# An antibody against a TusA-family sulfurtransferase

How does a binder cover exposed hydrophobic side chains without stranding the charges beside them? That is the problem posed by this largely helical site on a TusA-family sulfurtransferase from Haematospirillum, where phenylalanine and valine sit among lysines and acids. Every structure and outcome here is computed, not measured, and may be mistaken.

Here is the target: MNVYKKDHFIDIAGEVCPFTFVKIKILLDKVERGSTVRVRLSGADSIKNVPASVRSEGHLILSCHPENIGDPYGPHILTIEKQ

And here is our starting antibody Fv: VH: QVQLPESGPRLVKPSETLSLTCSVSGELISSRSISWTWIRQHPGKGLEWIGNIFGLDLTLYSPSLKTRLTISIDTSKNQFYLRLNSATAADTAVYYCARLLFVYRYPSQFYFIMDVWGQGTTVTVSS VL: DIVMTQSPLSLPVTPGEPASISCRSSQSLLSPFGFSYLDWYLQKPGQSPQLLIYLASNRASGVPDRFSGSGSGTYFTLKISRVEAEDVGVYYCMQNNILRATFGQGTKVEIK

Predicted starting complex, target first:
């Protein structure tokens, strides 16, 4: 059994910089390599900058898309693979 | 001018809880551009980071202290706290609180510096 | 954990002469953007630590320009171009990756 393939979720849609980055950084430090982490984000700055920050830390961005297809400016789900 | 006096009991018995207060004056403890940290210095030794509190409740602890450590904030008193359970003689040190100031280089890149420190308070853990 | 190693641990100096302190990390502190997560602090006798340099080379507010920091990745240097009597104390390098902070052992600078 591969215990490193667990799914994790955090909702930071109510957070603002810099605590968005701090929360994600803490979660990614705690999960095992190869784990999938899904992050709920809101706001144009977070949607742009959180994936960039995660990528700069060396993790893989699997996807980032609106939670609701009919609301393209609403919350997004960012999916990360911990490296 | 920001000041961070530490206070609390100077003598703690082994196995009891070490409890310290950092009283913040000159700014609101809840300001979004700042966060708070605790550092200690053992007798005749160097500095050791203990933990941070970001925002009001987002904590990060030194791995060696994590199981015994709590850092918390009370915004109504403009104070933050250190609580270290199960004290031993190895916890004897000067304890400092400090301000973490956010330094923003790029929209996706940030850093915190310890730019203001308290005067330090000596805690002795002894029978 | 990242280990920070300073050299020398004791540095006797003559006022007016230059001084140099080195700091080595067990892992690279280099960010993807080309700066390093390395700070320098001074603890003068009987005082709390004070920030001197952040992100390897940036002087903190109020720090005289005789202090300069350099280096990248795993090796860093703090230089004092002309030592003054008030520069005595213990100098610490520190790495800070947001998640953890680690101090070097300290370098005691004193007048000989």
């Amino acid at each position: 059994m591969n215990v490193y393939k667990k799914d994790h979720f955090i909702d930071i849609a109510g957070e603002v910089c810099p605590f968005t980055f701090v929360k994600i950084k803490i979660l990614l430090d705690k999960v095992e390599r190869g784990s999938t982490v899904r992050v709920r984000l809101s706001g144009a700055d977070s949607i742009k900058n959180v994936p960039a920050s995660v990528r700069s830390e060396g993790h893989l961005i699997l996807s980032c898309h609106p939670e609701n297809i009919g609301d393209p400016y609403g919350p997004h789900i960012l999916t990360i693979e911990k490296q | 001018q920001v000041q961070l006096p530490e206070s609390g009991p100077r003598l703690v018995k082994p196995s009891e809880t070490l409890s310290l207060t950092c009283s913040v004056s000159g700014e609101l403890i809840s300001s979004r551009s700042i966060s708070w940290t605790w550092i200690r210095q053992h007798p005749g030794k160097g500095l050791e980071w203990i933990g941070n509190i970001f925002g009001l409740d987002l904590t990060l602890y030194s791995p060696s202290l994590k199981t015994r450590l709590t850092i918390s904030i009370d915004t109504s008193k403009n104070q933050f706290y250190l609580r270290l359970n199960s004290a031993t003689a190895a916890d004897t040190a000067v304890y400092y609180c400090a301000r973490l100031l956010f330094v923003y280089r790029y929209p996706s890149q940030f850093y915190f510096i310890m730019d203001v420190w308290g005067q330090g308070t000596t805690v002795t853990v002894s029978s | 954990d990242i280990v920070m190693t300073q050299s020398p641990l004791s540095l006797p100096v003559t006022p007016g002469e230059p001084a140099s302190i080195s700091c080595r990390s067990s892992q690279s502190l280099l960010s993807p953007f080309g700066f390093s997560y390395l700070d320098w602090y001074l603890q003068k006798p009987g005082q709390s630590p004070q920030l001197l340099i952040y992100l390897a080379s940036n002087r903190a507010s109020g720090v005289p320009d005789r202090f300069s920091g350099s280096g990248s990745g795993t090796y860093f240097t703090l230089k004092i171009s002309r030592v003054e009597a008030e520069d005595v104390g213990v100098y610490y390098c520190m790495q800070n990756n947001i998640l953890r902070a680690t101090f070097g052992q300290g370098t005691k600078v004193e007048i000989k």

Numbering is sequential along each chain, and "heavy" and "light" always mark antibody residues. Each candidate is built on the best design so far and compared with it.

## The heavy chain around target Phe19

Given heavy Arg32Tyr/Phe54Leu and light Phe33Val, predicted binding drops sharply. The original residues touch target Val16, the Phe19–Val22 patch and Ser56, respectively. The candidate has no reliable pose, so we cannot say which change matters.

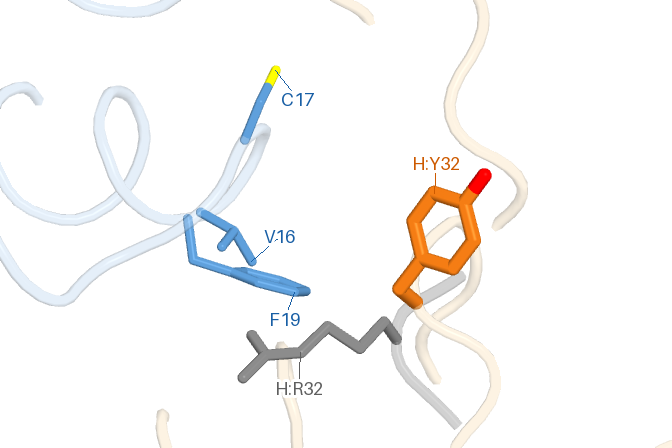
Heavy Arg32Tyr near target Val16, Cys17 and Phe19, with the old side chain gray, the new one orange and the target blue, as in all close-ups. Only one of the repeated predictions is pictured each time, with dashes for its possible hydrogen bonds; the description keeps to bonds found in a majority of the models.

Our calculations indicate that heavy Phe54Leu/Thr59Asp with light Ile98Thr strongly disfavors complex formation. Again the placement is uncertain. Heavy Thr59 has no stable contact to lose, but the other mutations shrink side chains resting on target Phe19, Val22 and Lys25, plausibly weakening the packing.

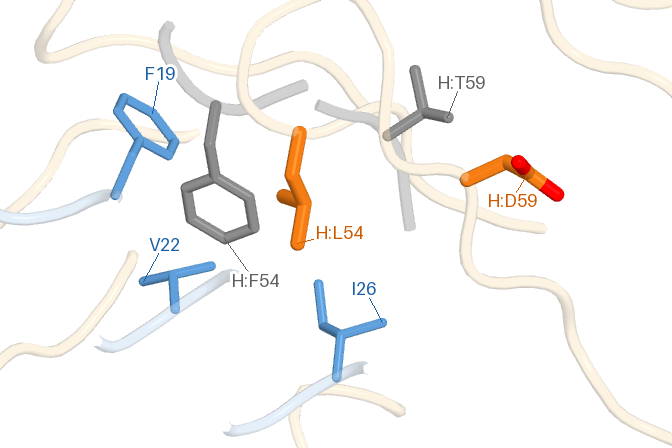
Heavy Phe54Leu/Thr59Asp with target Phe19, Val22 and Ile26.

Heavy Phe54Ala/Leu60Tyr/Ser108Leu greatly reduces modelled binding. Heavy Leu60 originally meets target Ile26, and heavy Ser108 meets target Ala52 and Ser53; no dependable pose remains. All three candidates remove the ring at heavy 54, which suggests it matters, though none isolates it.

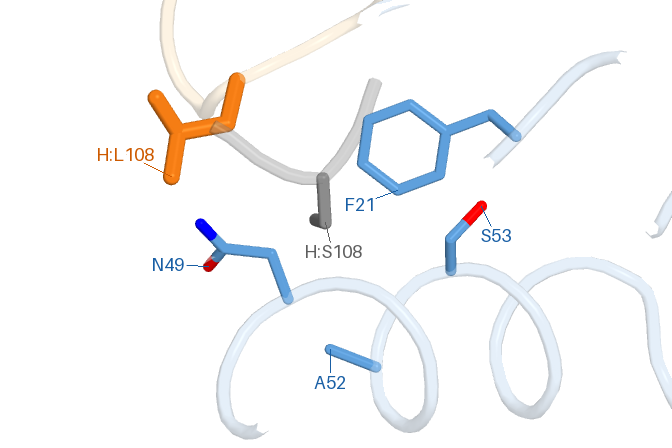
Heavy Ser108Leu beside target Phe21, Asn49, Ala52 and Ser53.

With heavy Gly55Leu/Phe110Leu, the predicted complex seems more loosely bound. Heavy Leu55 packs against target Phe19, which the glycine only grazes. But heavy 110 trades target Phe21 for Pro18, and heavy Leu58 loses target Val22. Leucine may fill this space less well than a flat ring.

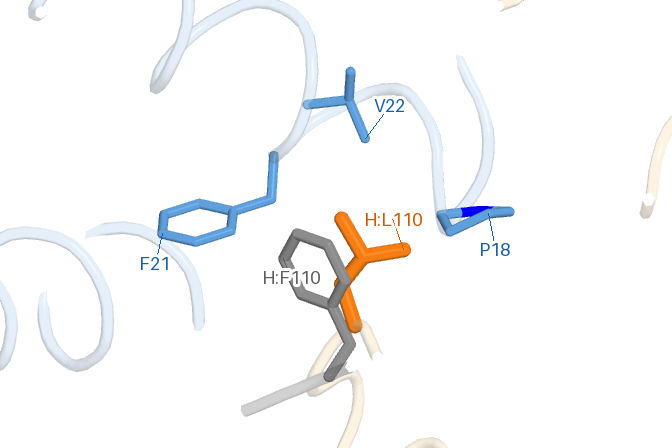
Heavy Phe110Leu with target Pro18, Phe21 and Val22.

## The light chain at target Ser56 and Glu57

After light Ser31Asn/Pro32Gly, computed binding tentatively improves. Proline simply rests on target Ser56, whereas glycine, which is flexible and has a backbone NH, makes a backbone-to-backbone hydrogen bond with it. Light Asn31 only brushes the target, but light Tyr37 now hydrogen-bonds to target Glu57 and light Phe33 reaches target Ala52, although heavy Phe110 loses target Val22. The loop appears better seated, and we carry both mutations forward.

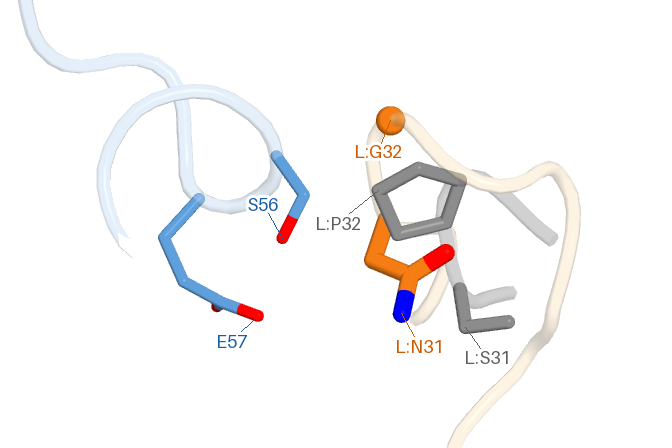
Light Ser31Asn/Pro32Gly beside target Ser56 and Glu57.

Relative to this design, heavy Ser35Asp with light Tyr37Pro/Leu99Phe makes a far poorer predicted binder. It puts a charge near target Phe19, removes the hydroxyl serving target Glu57, and enlarges a leucine lying against target Lys25, Ile26 and Asp29. Without a trustworthy pose, all three remain suspects.

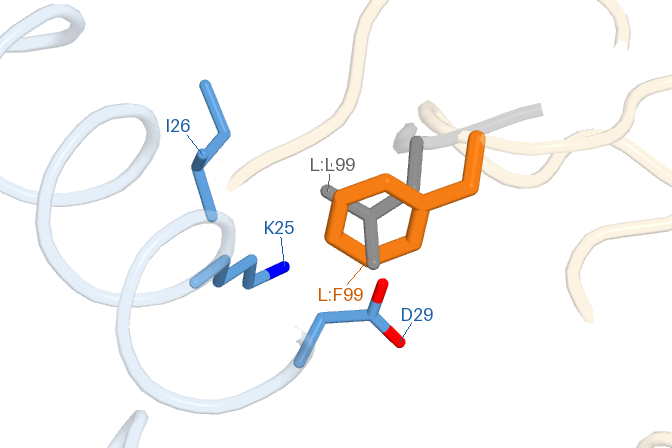
Light Leu99Phe with target Lys25, Ile26 and Asp29.

Given heavy Gly55Lys and light Gly32Arg, expected binding falls. The lysine packs on target Phe19 and the arginine on target Ala52 and Ser56, but the backbone bond to Ser56 disappears, as does light Tyr37's hold on target Glu57. Extra packing seems a poor exchange for those polar contacts.

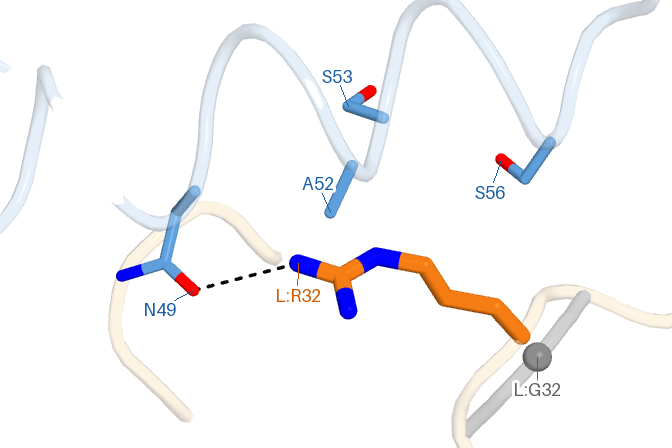
Light Gly32Arg, in superimposed models, with target Asn49, Ala52, Ser53 and Ser56.

## CDR-H3 and the polar rim

We calculate that heavy Arg32Ser/Ser108Pro with light Gly32Pro disfavors the complex. Heavy 32 lets go of target Val16, and heavy 108 keeps its backbone bond to target Ser53 but packs only on Ala52. With the light proline restored, the hydrogen bonds to target Ser56 and Glu57 both vanish.

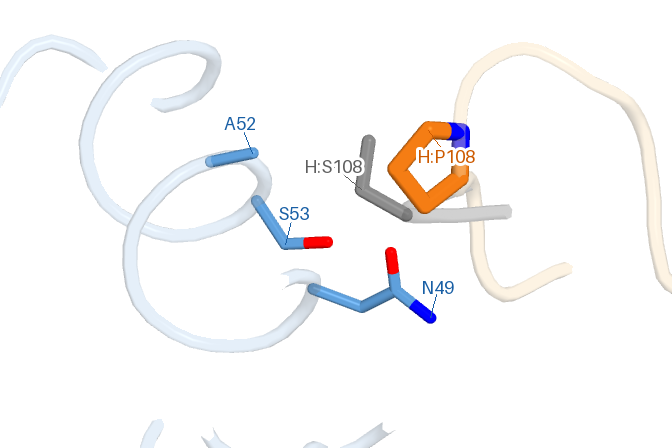
Heavy Ser108Pro with target Asn49, Ala52 and Ser53.

Heavy Gly55Asp/Phe102Glu with light Tyr37Leu cuts predicted binding severely. Heavy Asp55 gains a salt bridge to target Lys23 but sits near the like charge of target Glu15. Heavy Glu102 loses target Cys17 and sets a carboxylate against nonpolar target Pro18, probably a costly place to shed water. Light Leu37 abandons target Glu57.

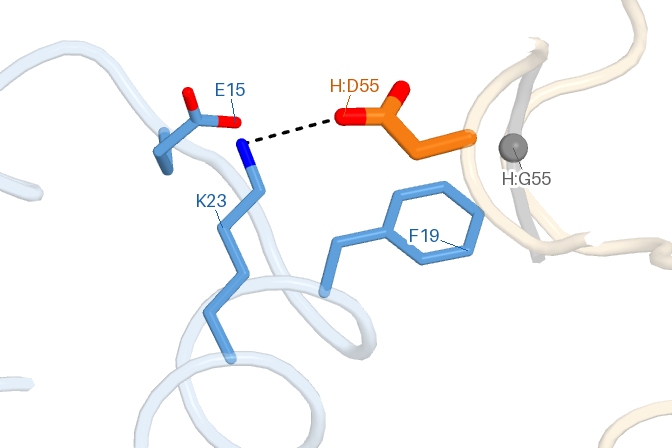
Heavy Gly55Asp among target Glu15, Phe19 and Lys23.

With heavy Ser108Asp and light Arg100His, the modelled complex looks looser. The aspartate keeps the backbone bond to target Ser53 but packs only on Asn49. Histidine, shorter and mostly neutral, loses the arginine's salt bridge to target Asp29.

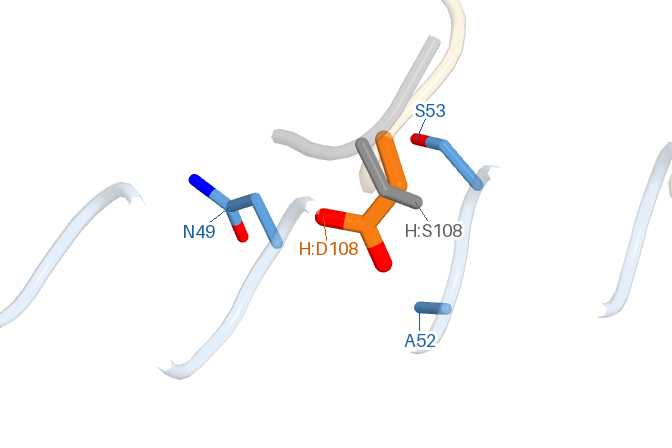
Heavy Ser108Asp with target Asn49, Ala52 and Ser53.

After light Tyr37Leu/Asn97Glu, predicted binding is tentatively reduced. Leucine cannot hydrogen-bond to target Glu57, and the new glutamate, like the asparagine, merely skims target Lys25, forming no salt bridge. Heavy Phe110 regains target Val22, apparently too little to compensate.

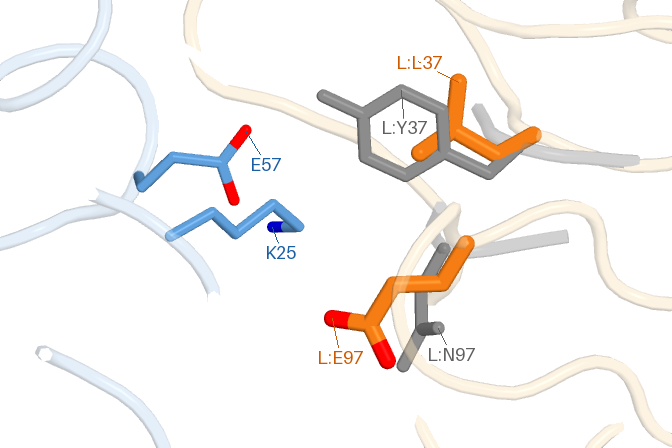
Light Tyr37Leu/Asn97Glu with target Lys25 and Glu57.

Against the best design so far, heavy Ser35Ile/Ser108Arg gives a poorer computed binder. Heavy 35 goes from grazing target Phe19 to grazing Val22. The arginine hydrogen-bonds to target Asn49 but approaches positive Lys48. The pose shifts: heavy Arg32 gains a salt bridge to target Glu15, while heavy Phe54 leaves target Phe19 and heavy Leu58 leaves target Val22. Repulsion and disturbed packing may both contribute.

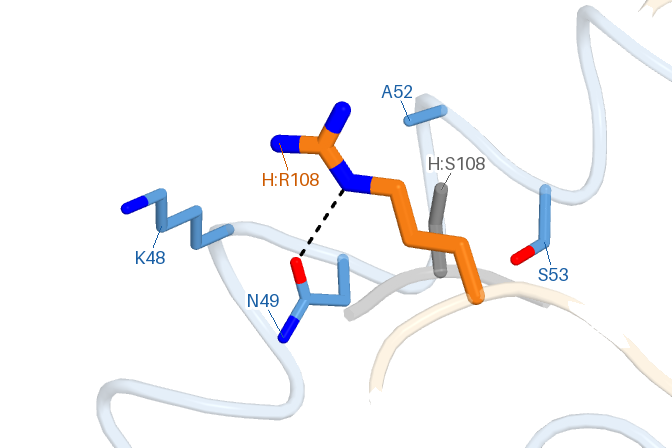
Heavy Ser108Arg with target Lys48, Asn49, Ala52 and Ser53.

## The flanks of the hydrophobic patch

Given heavy Arg32Gly/Gly55Tyr, modelled binding declines. The tyrosine packs on target Phe19 and heavy Ser108 gains a hydrogen bond to target Asn49, but heavy 32 gives up target Val16. That loss may outweigh the gains, or the loop may need its glycine at heavy 55.

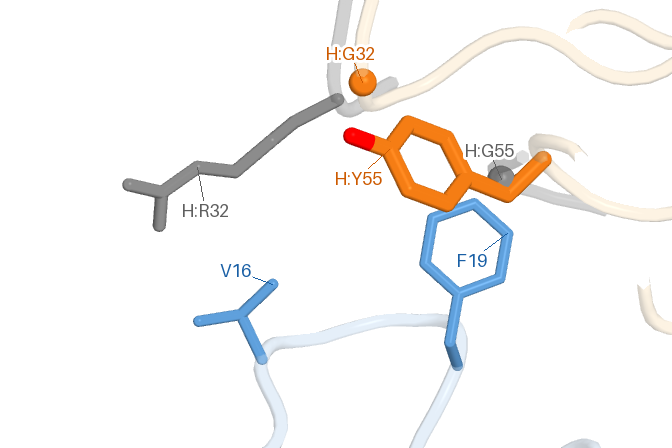
Heavy Arg32Gly/Gly55Tyr beside target Val16 and Phe19.

Our calculations suggest that heavy Gly55Val with light Phe33Tyr/Tyr37Ser disfavors binding. Light Tyr33 keeps target Ser56 but loses Ala52, and light Ser37 seems too short to reach target Glu57. Valine, like every replacement for heavy Gly55, adds packing on target Phe19 without a net predicted gain.

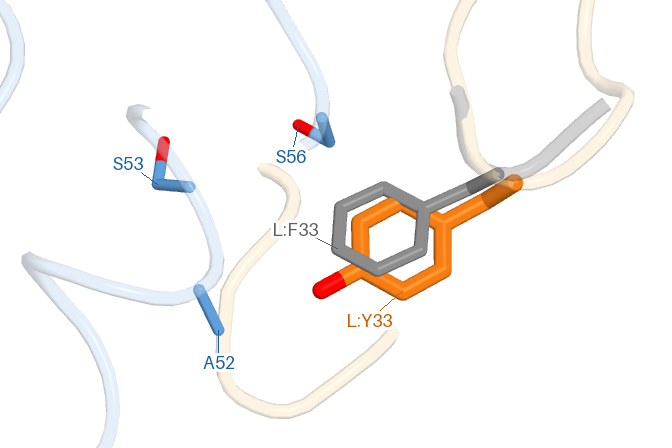
Light Phe33Tyr with target Ala52, Ser53 and Ser56.

## CDR-H2 and the tip of CDR-H3

Heavy Leu60Asp/Ser108Ile boosts predicted binding. Neither new residue touches the target steadily: heavy 60 and its neighbor Leu58 release target Ile26, and heavy 108 leaves target Asn49, Ala52 and Ser53. Instead, heavy Gln109 meets target Asn49, heavy Phe110 meets target Pro18, and light Asn97 makes a backbone hydrogen bond to target Lys25. These contacts do not clearly explain the gain. We keep both mutations.

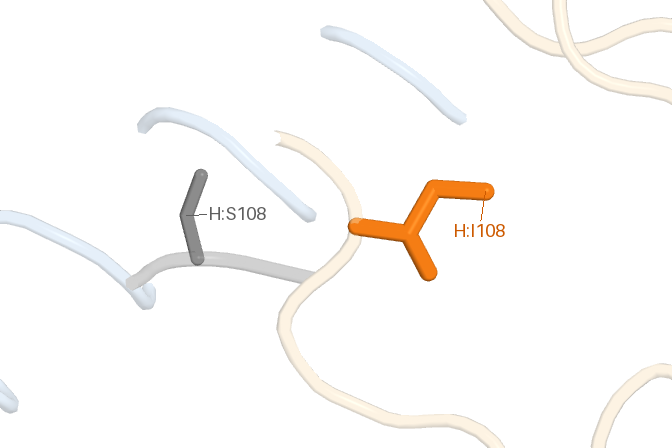
Heavy Ser108Ile in superimposed models, with no target residue near enough to draw.

With heavy Phe54Tyr/Tyr104Arg/Ile108Ala, the computed complex seems tighter. Heavy Tyr54 retains the ring on target Phe19 and Val22. Heavy 104, by now without a stable partner, gains a salt bridge to target Asp45. Little heavy Ala108 settles against target Asn49, Ala52 and Ser53 and restores the backbone bond to Ser53, while heavy Gln109 releases Asn49. Charge pairing and fit may both help, and all three mutations stay.

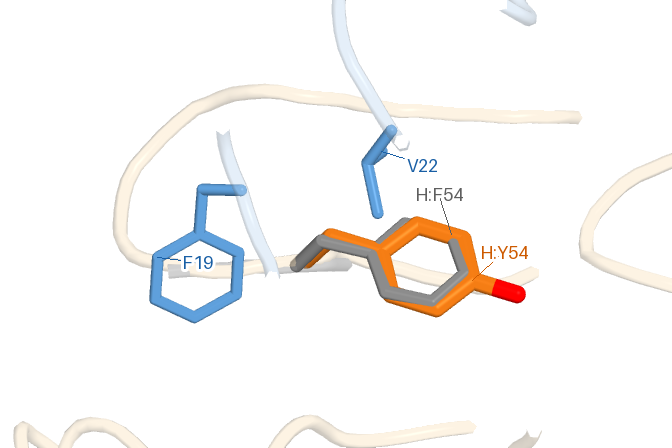
Heavy Phe54Tyr against target Phe19 and Val22.

After heavy Tyr54Phe/Ala108Ser with light Gly32Pro, predicted binding tentatively weakens. Heavy 54 keeps the same partners. The serine retains the backbone bond to target Ser53 and hydrogen-bonds to Asn49, but packs only on Ala52. Proline again costs the backbone bond to target Ser56. Heavy Arg104 is still present, so the reverted positions seem to matter collectively.

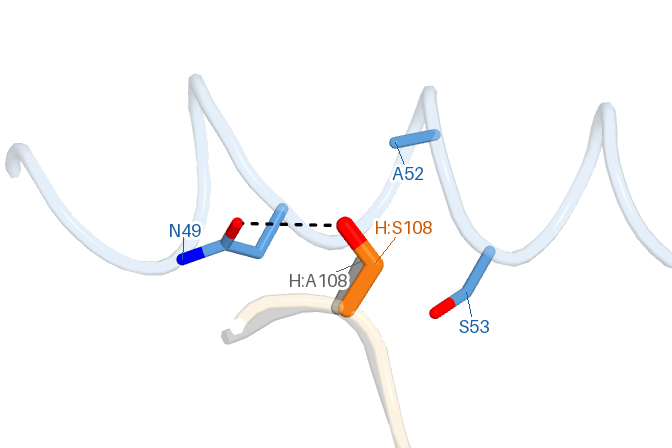
Heavy Ala108Ser with target Asn49, Ala52 and Ser53.

## What this surface asks for

The best design overall carries heavy Phe54Tyr/Leu60Asp/Tyr104Arg/Ser108Ala and light Ser31Asn/Pro32Gly. It is predicted to bind far better than the start, with a confidently modelled interface.

Its sequence is: VH: QVQLPESGPRLVKPSETLSLTCSVSGELISSRSISWTWIRQHPGKGLEWIGNIYGLDLTDYSPSLKTRLTISIDTSKNQFYLRLNSATAADTAVYYCARLLFVRRYPAQFYFIMDVWGQGTTVTVSS VL: DIVMTQSPLSLPVTPGEPASISCRSSQSLLNGFGFSYLDWYLQKPGQSPQLLIYLASNRASGVPDRFSGSGSGTYFTLKISRVEAEDVGVYYCMQNNILRATFGQGTKVEIK

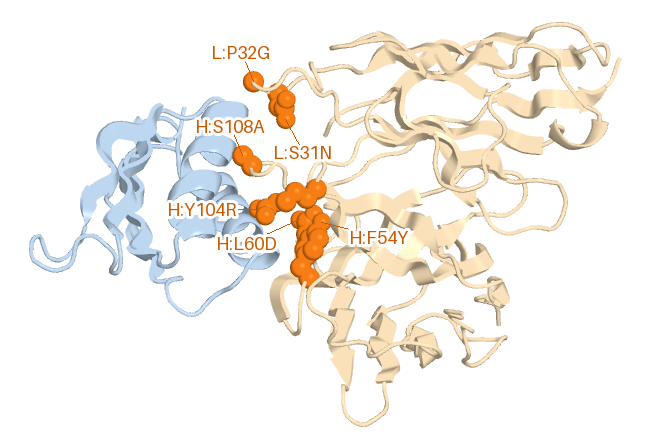
The final complex, with the target pale blue, the binder pale orange and side chains that differ from the start as orange spheres.

Mutations always come in groups here, so each preference is an inference. At the center, the predictions favor aromatic rings: heavy 54 on target Phe19 and Val22, and heavy 102, 110 and 112 around target Pro18. Heavy Leu58 and light Ile98 and Leu99 extend that nonpolar cover toward target Lys23 and Lys25.

At the rim, they favor arginines at heavy 104 and light 100 for target Asp45 and Asp29, light Tyr37 for target Glu57, and heavy Arg32 against target Val16. Small residues suit the close approaches: glycine at light 32 beside target Ser56, and alanine at heavy 108 beside target Ser53, although isoleucine is tolerated there out of contact.

The predictions argue against losing the central rings, replacing heavy Gly55, putting proline at light 32, and placing charges against target Pro18 or near like charges such as target Glu15 and Lys48.